# Designing a minibinder for a DUF3168 domain protein

An exposed β-sheet is an awkward thing to bind. It offers little enclosure, and its greasy side chains lie among charged ones, so a partner must cover the former without stranding the latter away from water. A site of strands and adjoining loops posed this problem on a DUF3168 domain-containing protein from Fulvimarina.

Target sequence: MDPTAAIASALFEHLKAFGQSRNLRVSRANRSFTAKDGETYLRESFIPNTADRRFIGSDDPHRYLGLYQIDVITTSGSGEQTARTLAGEIAAHFAVDQRLMADGITTRITRRADVGPMMVEDARAMIPLTLEWECFA

Starting minibinder: MDLLEVFLKLKEEIKDIVREEKLEKFEEVIKKKNSDNPYELSVSKNGKTLYLFLFKFDENWYLRIIIDGKTYIARLDEDGVWRAI

A model of the two together, with the target as the first chain:
Amino acid sequence: MDPTAAIASALFEHLKAFGQSRNLRVSRANRSFTAKDGETYLRESFIPNTADRRFIGSDDPHRYLGLYQIDVITTSGSGEQTARTLAGEIAAHFAVDQRLMADGITTRITRRADVGPMMVEDARAMIPLTLEWECFA
Amino acid sequence: MDLLEVFLKLKEEIKDIVREEKLEKFEEVIKKKNSDNPYELSVSKNGKTLYLFLFKFDENWYLRIIIDGKTYIARLDEDGVWRAI
């Protein structure tokens, strides 16, 4: 069975739980989203890779790999330090080796989130996080 | 950081699992510092992950490269030059 939907759901629900605890909305790529003036919010992107199966026996589960991107988006100048703090907290929220369950599928966080450089524009700034995950199914 | 140098080293590591035309297209975007369309490539090999993502944020083009858990980002400036962040 292709676990892709379960993996995406597990990652999104985990991020949404963090967002709810901080009163942050989470924007998804396939949904309408309009930020409020001055709002700090999160954006998620689910990026699965093609499964890599080089010397796996016919009975072995497939290894699914990929990335999960989380962007902390805020107002330039006034929200940047808060965004950096949130990025660190989100990285801790997705701890290495954490296992996330959905629909009988287990997704594992395989590497501590990488917090990238902040992208600063006139009105908004964004600080990106990137997670790596795996699932055997 | 020199994004082309990083990409060329990575290209040699992954060329046997990524189609050559995808790698050439991405290299062309980096070299020409011009793109009309978003482009994304994600590959994992031996527990290492590569992500190449050309995208637009707040009217500006960005190139994000993630290699072995490390993020590299460049922004396309008004002169068509990629500047590392």

All structures and binding effects described here came from computer modelling, not from measurement. Each mutant was built on the best design so far and compared with it, and its replacements were carried forward only if it came out ahead. Replacements always refer to the binder.

## 1. G47D + N60H + Y62R

This mutant altered a loop glycine and two residues on the binder's third strand. Their original contacts were unknown, because the starting design could not be placed reliably on the target.

The combination was predicted to weaken binding. It had no dependable placement either, and comparisons between such uncertain models deserve caution.

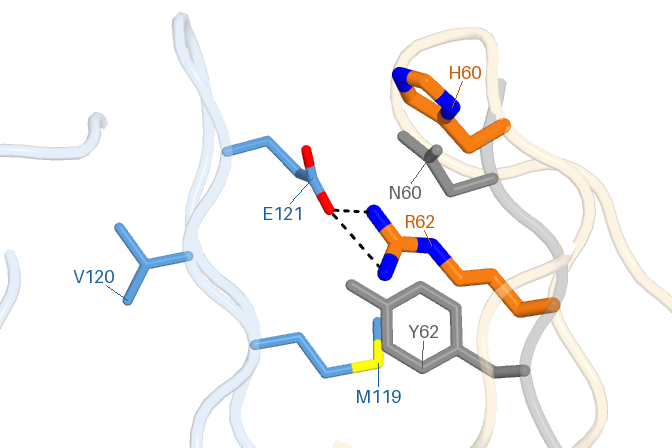
Y62R and N60H near the target's M119, V120 and E121, with old side chains in gray, new ones in orange and target residues in blue. Only one of the repeated predictions is pictured each time, with dashes for its possible hydrogen bonds; a bond that most other predictions lack is treated as absent in the text.

## 2. I17L + R64V

The binder's I17 lay in a loop and R64 on the third strand, neither with known partners. Exchanging the isoleucine for its isomer and the arginine for a small hydrophobe was expected to hurt. The docking remained uncertain, so no contact could explain why.

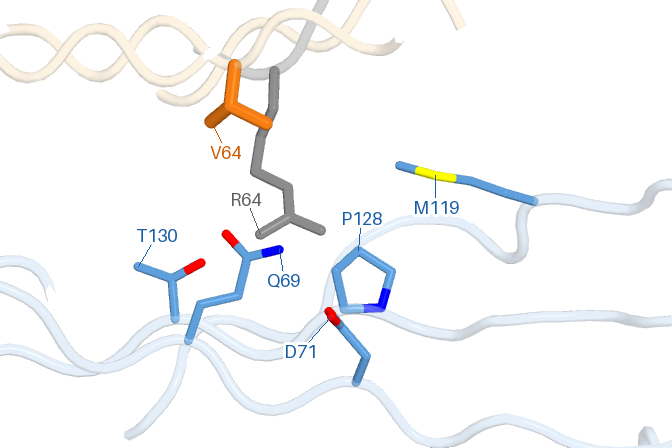
R64V with the target's Q69, D71, M119, P128 and T130.

## 3. G69Y + T71Y

Tyrosines replaced a loop glycine and a fourth-strand threonine, both without established contacts. The mutant came out behind in the prediction. Added aromatic surface did not produce a credible complex.

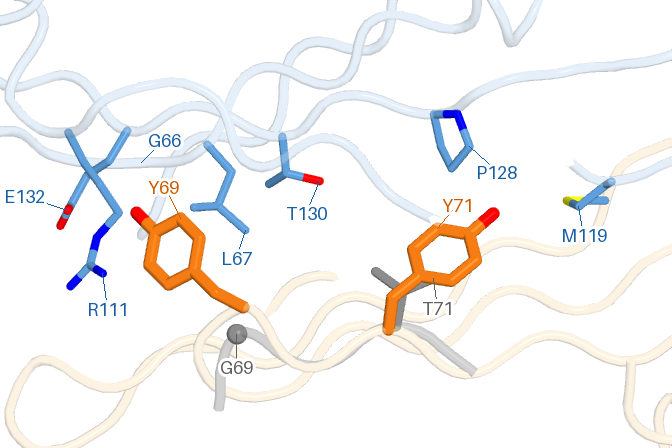
T71Y and G69Y near the target's L67, R111, P128, T130 and E132, with the old binder overlaid on the new pose.

## 4. V43L + F57Y + I66T

These replacements enlarged a side chain on the first strand and added hydroxyl groups on the second and third, at positions with no known partners. Weaker binding was predicted, and the binder's location stayed unresolved.

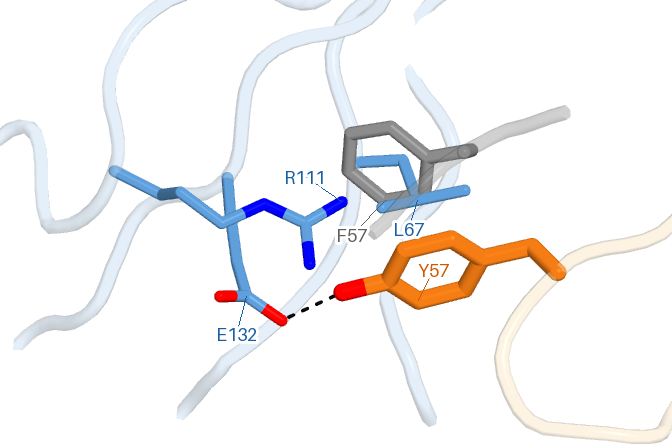
F57Y beside the target's L67, R111 and E132, with the old binder superimposed on the new pose.

## 5. F57N + I66L

Two of the same unassigned positions changed again, one to a small amide and the other to leucine. This pair was also expected to hurt, although the model was too uncertain to suggest a cause.

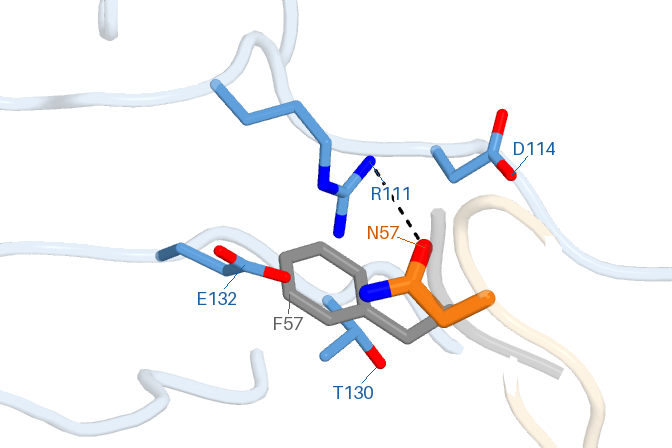
F57N near the target's R111, D114, T130 and E132, with the old binder overlaid on the new pose.

## 6. Y51H + F53W + D68E

Two rings on the second strand were exchanged for other rings, and a loop acid was lengthened. None had defined contacts. The prediction put the mutant behind the starting design, still without a trustworthy interface.

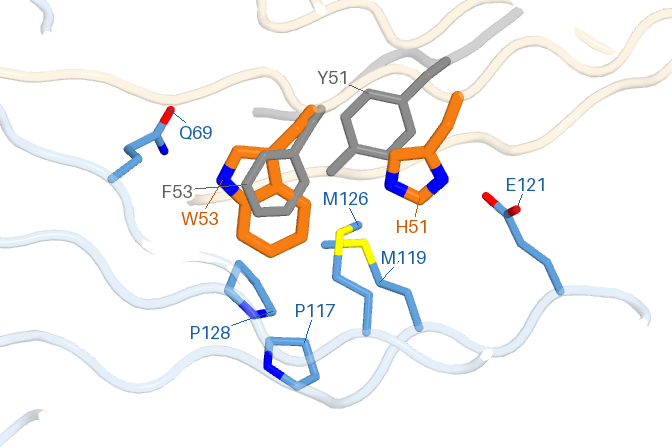
Y51H and F53W near the target's Q69, P117, M119, E121, M126 and P128, with the old binder superimposed on the new pose.

## 7. D58N + G69W

One binder loop lost a charge and another gained a bulky indole, again at positions with unknown partners. These changes were predicted to weaken binding. No settled arrangement emerged to account for that.

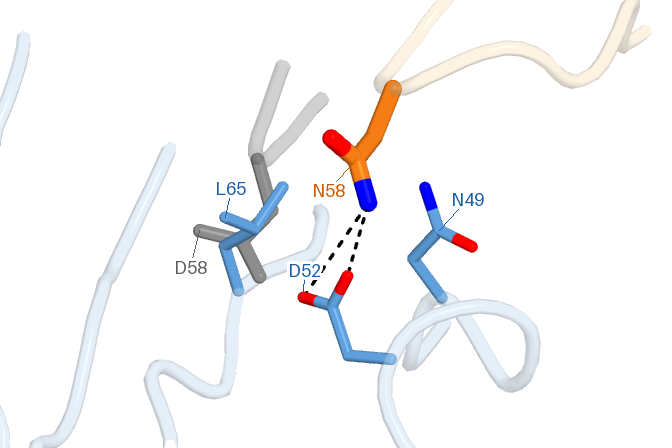
D58N beside the target's N49, D52 and L65, with the old binder overlaid on the new pose.

## 8. V43A + N60R + T71I

This mutant shortened a first-strand valine, added a positive charge to the third strand and made a fourth-strand threonine hydrophobic. The old residues had no assignable contacts.

It came out ahead in the prediction and became the best design so far, now with a defined interface. The binder's R60 formed a salt bridge with the target's E121. Its I71 lay against the target's D114, G116, P128, L129 and T130, with a backbone hydrogen bond to D114, while A43 only grazed the target's N49 and A51.

A charge pair and a packed, strand-favoring side chain plausibly fixed the orientation together, though their shares could not be separated.

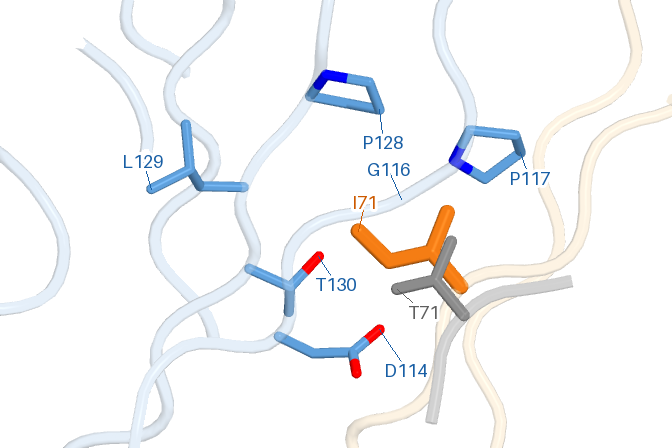
T71I among the target's D114, G116, P117, P128, L129 and T130.

## 9. F57L + R64V

The binder's F57 rested on the target's M119, E121, R124, A125 and M126. Its R64 hydrogen-bonded to the target's Q69 and paired with D71, though it also sat near the like-charged R43.

Replacing both was predicted to weaken binding greatly, and the defined placement disappeared. Leucine may have covered the patch less well than a flat ring, but the simultaneous loss of arginine's polar contacts could also have mattered.

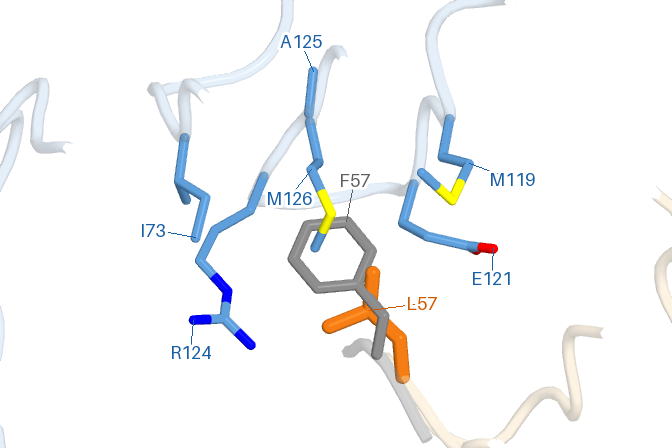
F57L near the target's I73, M119, E121, R124, A125 and M126, with the mutant overlaid on the earlier design's pose.

## 10. N46S + F57Q + R60K

The binder's loop residue N46 had no persistent partner, whereas F57 covered the patch around the target's M126 and R60 paired with the target's E121.

This mutant fell far behind in the prediction and could not be docked with confidence. Lysine preserved the charge, but glutamine gave up the aromatic face, making position 57 a reasonable, unproven suspect.

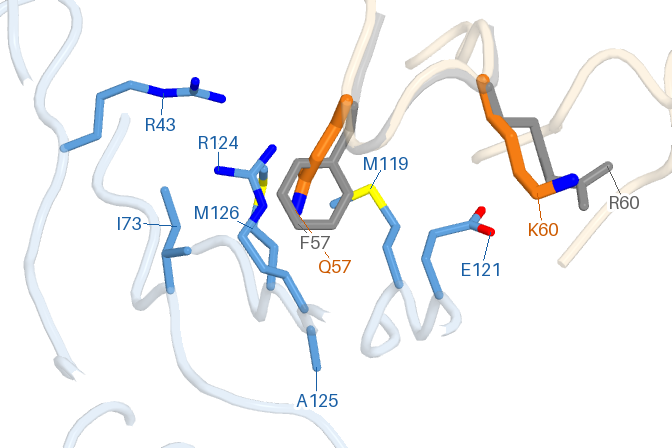
F57Q and R60K near the target's M119, E121, R124 and M126, with the mutant superimposed on the earlier design's pose.

## 11. S42I + I73Y

On the binder's first strand, S42 just brushed the target's I47 and A51. On its fourth, I73 lay against the target's P117, M119 and P128.

The pair was predicted to strengthen binding substantially and was carried forward. The new I42 packed against the target's N49, and Y73 kept the isoleucine's partners. Rings stack well on proline and methionine, so a closer fit there may have contributed.

The interface also shifted. The binder's S44 gained packing with the target's D52, and F55 with M126. Meanwhile, the binder's R64 lost its salt bridge to the target's D71, I66 its packing with T130, and G69 its backbone hydrogen bond to E132. Those contacts appeared to be expendable.

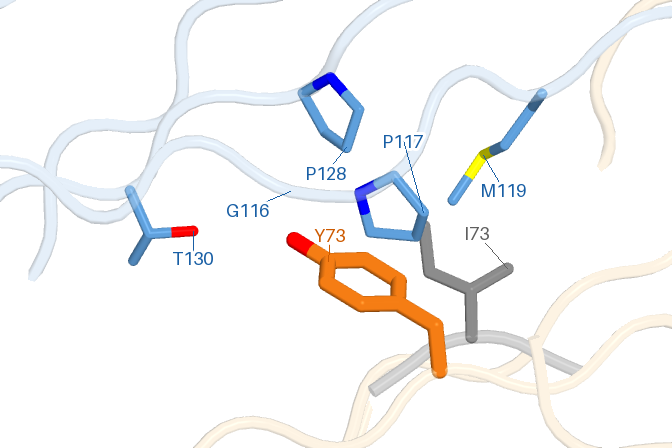
I73Y with the target's G116, P117, M119, P128 and T130.

## 12. R19K + F26L + Y51L

Neither the binder's R19, in a loop, nor F26, in the second helix, touched the target consistently. Its Y51 contacted the target's I47, N49 and L67 and hydrogen-bonded to N49.

The mutant was expected to hurt binding. Leucine reached only the target's L67, and the binder's I42 and S44 lost their packing with the target's N49 and D52. This edge may have loosened because nothing made up for the smaller side chain, although the distant replacements could have affected the fold.

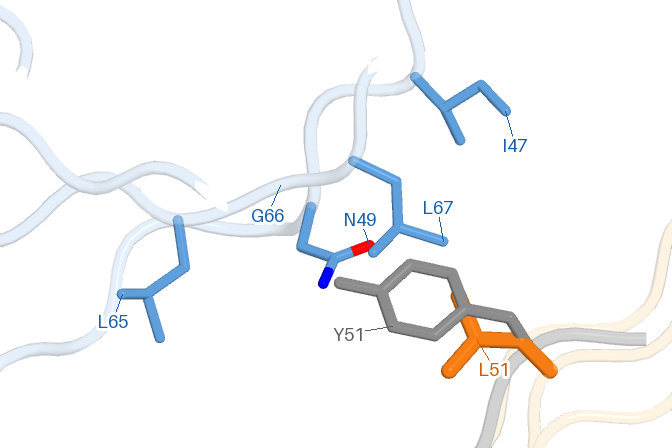
Y51L beside the target's I47, N49, L65, G66 and L67.

## 13. Y51Q + F55G + Y62F

The binder's Y51 contacted the target's I47, N49 and L67, and F55 covered the target's M119 and M126. Its Y62 lay against the target's M119 and E121, hydrogen-bonding to the latter.

Much weaker binding was predicted, and no reliable complex remained. Two rings and a hydrogen-bonding hydroxyl had gone at once, and glycine tends to destabilize strands, so several causes were plausible.

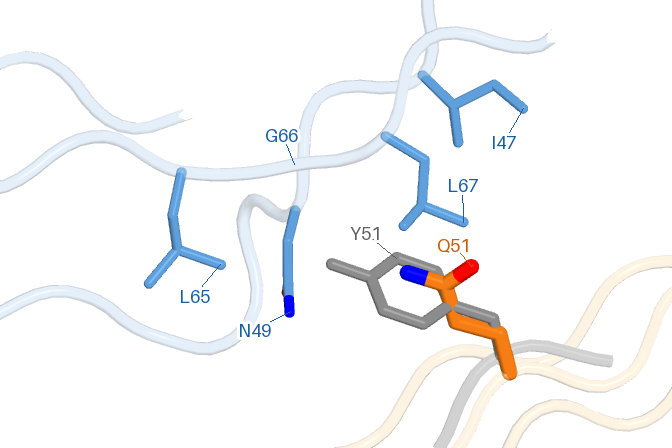
Y51Q near the target's I47, N49, L65, G66 and L67, with the mutant overlaid on the earlier design's pose.

## 14. T49Y + R75H

The binder's T49, on the second strand, made only glancing contact with the target's N49 and D52. Its R75, on the fourth, formed a salt bridge with the target's E121.

These replacements were expected to hurt severely, and the placement became uncertain. Histidine is shorter than arginine and mostly neutral, so it probably could not maintain the bridge. Tyrosine may also have been too bulky.

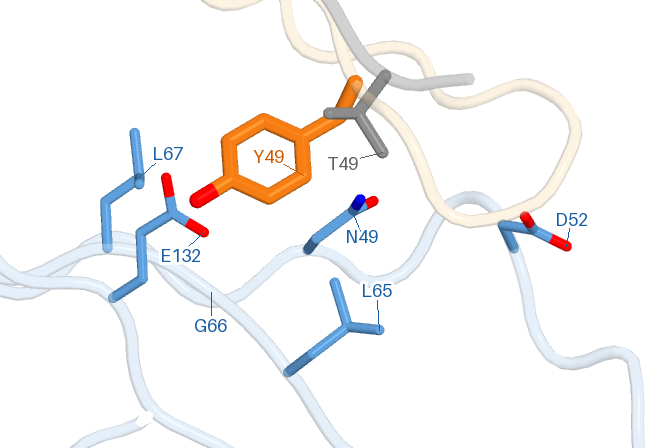
T49Y with the target's N49, D52, L65, G66, L67 and E132.

## 15. F57V + R75Y

In the best design so far, the binder's F57 touched the target's I73, E121, R124, A125 and M126, while R75 paired with E121.

The prediction placed this mutant far behind. Valine no longer reached the target's I73 or A125, and tyrosine found no lasting partner. The binder's I42 and S44 also lost contacts with the target's N49 and D52. Its R64 regained the bridge to the target's D71, which apparently could not offset the thinner packing and lost charge pair.

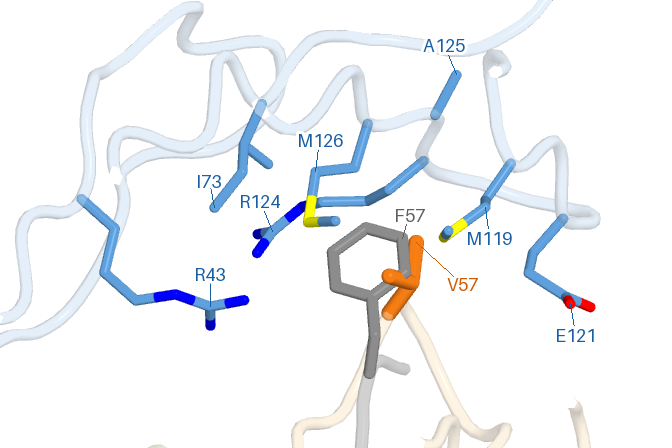
F57V among the target's R43, I73, M119, E121, R124, A125 and M126.

## 16. A43V + S44E + R75Q

The binder's A43 scarcely met the target's A51. Its S44 hydrogen-bonded to the target's N49 and lay against A51 and D52, and R75 paired with the target's E121.

The mutant was predicted to weaken binding sharply and had no convincing placement. Glutamate may have been repelled by the target's D52. This was also another large setback involving R75, which suggested that its charge mattered, although it was never replaced alone.

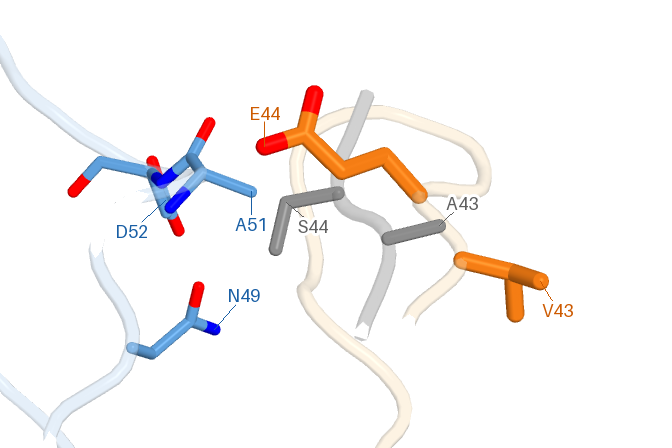
S44E and A43V near the target's N49, A51 and D52, with the mutant superimposed on the earlier design's pose.

## 17. T49I + Y51L + F53Q

All three positions lay along the binder's second strand. T49 skimmed the target's N49 and D52, Y51 contacted the target's I47, N49 and L67, and F53 rested on the target's I47 and L67.

The combination came out ahead in the prediction and was kept. The binder's I49 packed against the target's L65, G66, L67 and E132, L51 retained L67, and Q53 just grazed the target's I47. Elsewhere, the binder's I42 gained the target's I47 and L67, and I17 met the target's F55, while S44 lost its packing with the target's D52.

Y51L had also appeared in mutant 12, which fell behind. Here, smaller residues at binder positions 51 and 53 may have let the isoleucines settle onto the target's leucine-rich patch, so the value of a replacement seemed to depend on its neighbors.

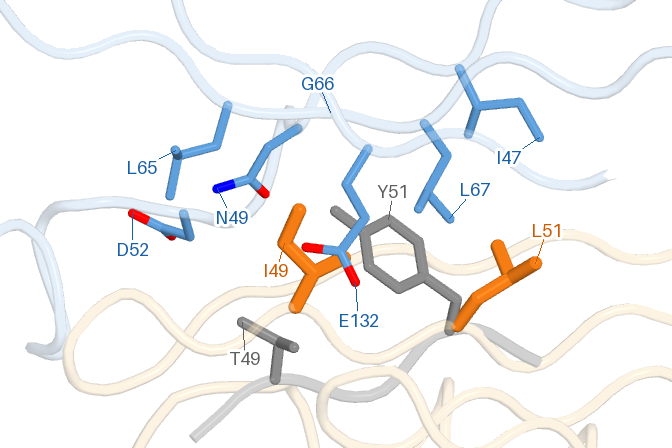
Y51L and T49I with the target's I47, N49, D52, L65, G66, L67 and E132.

## What this target wants from a binder

Mutant 17 was the best design overall, with a confidently modelled interface and much stronger predicted binding than the start. It carried S42I + V43A + T49I + Y51L + F53Q + N60R + T71I + I73Y.

Final sequence: MDLLEVFLKLKEEIKDIVREEKLEKFEEVIKKKNSDNPYELIASKNGKILLLQLFKFDERWYLRIIIDGKIYYARLDEDGVWRAI

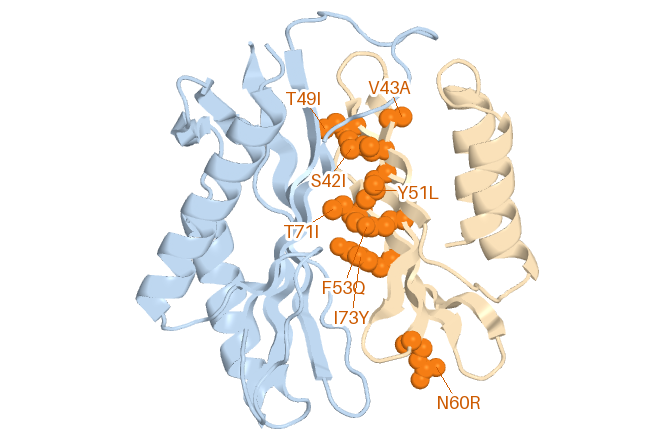
The final complex, with the target in pale blue, the binder in pale orange and side chains that differ from the start as orange spheres.

The predictions favored aliphatic side chains at binder positions 42, 49 and 51, around the target's I47, L65 and L67, and isoleucine at 71 against the target's D114 and T130. They favored rings at binder positions 55, 57, 62 and 73, across the target's methionines and prolines. The target's E121 was met by the binder's R60, R75 and Y62 hydroxyl, and the target's N49 by the small polar S44.

Mutants that shrank the binder's F55 or F57, removed its R75, or put an acid at 44 beside the target's D52 all fared poorly in the predictions. A salt bridge to the target's D71 seemed optional. Since every mutant combined replacements, these preferences are best treated as inferences about groups of residues.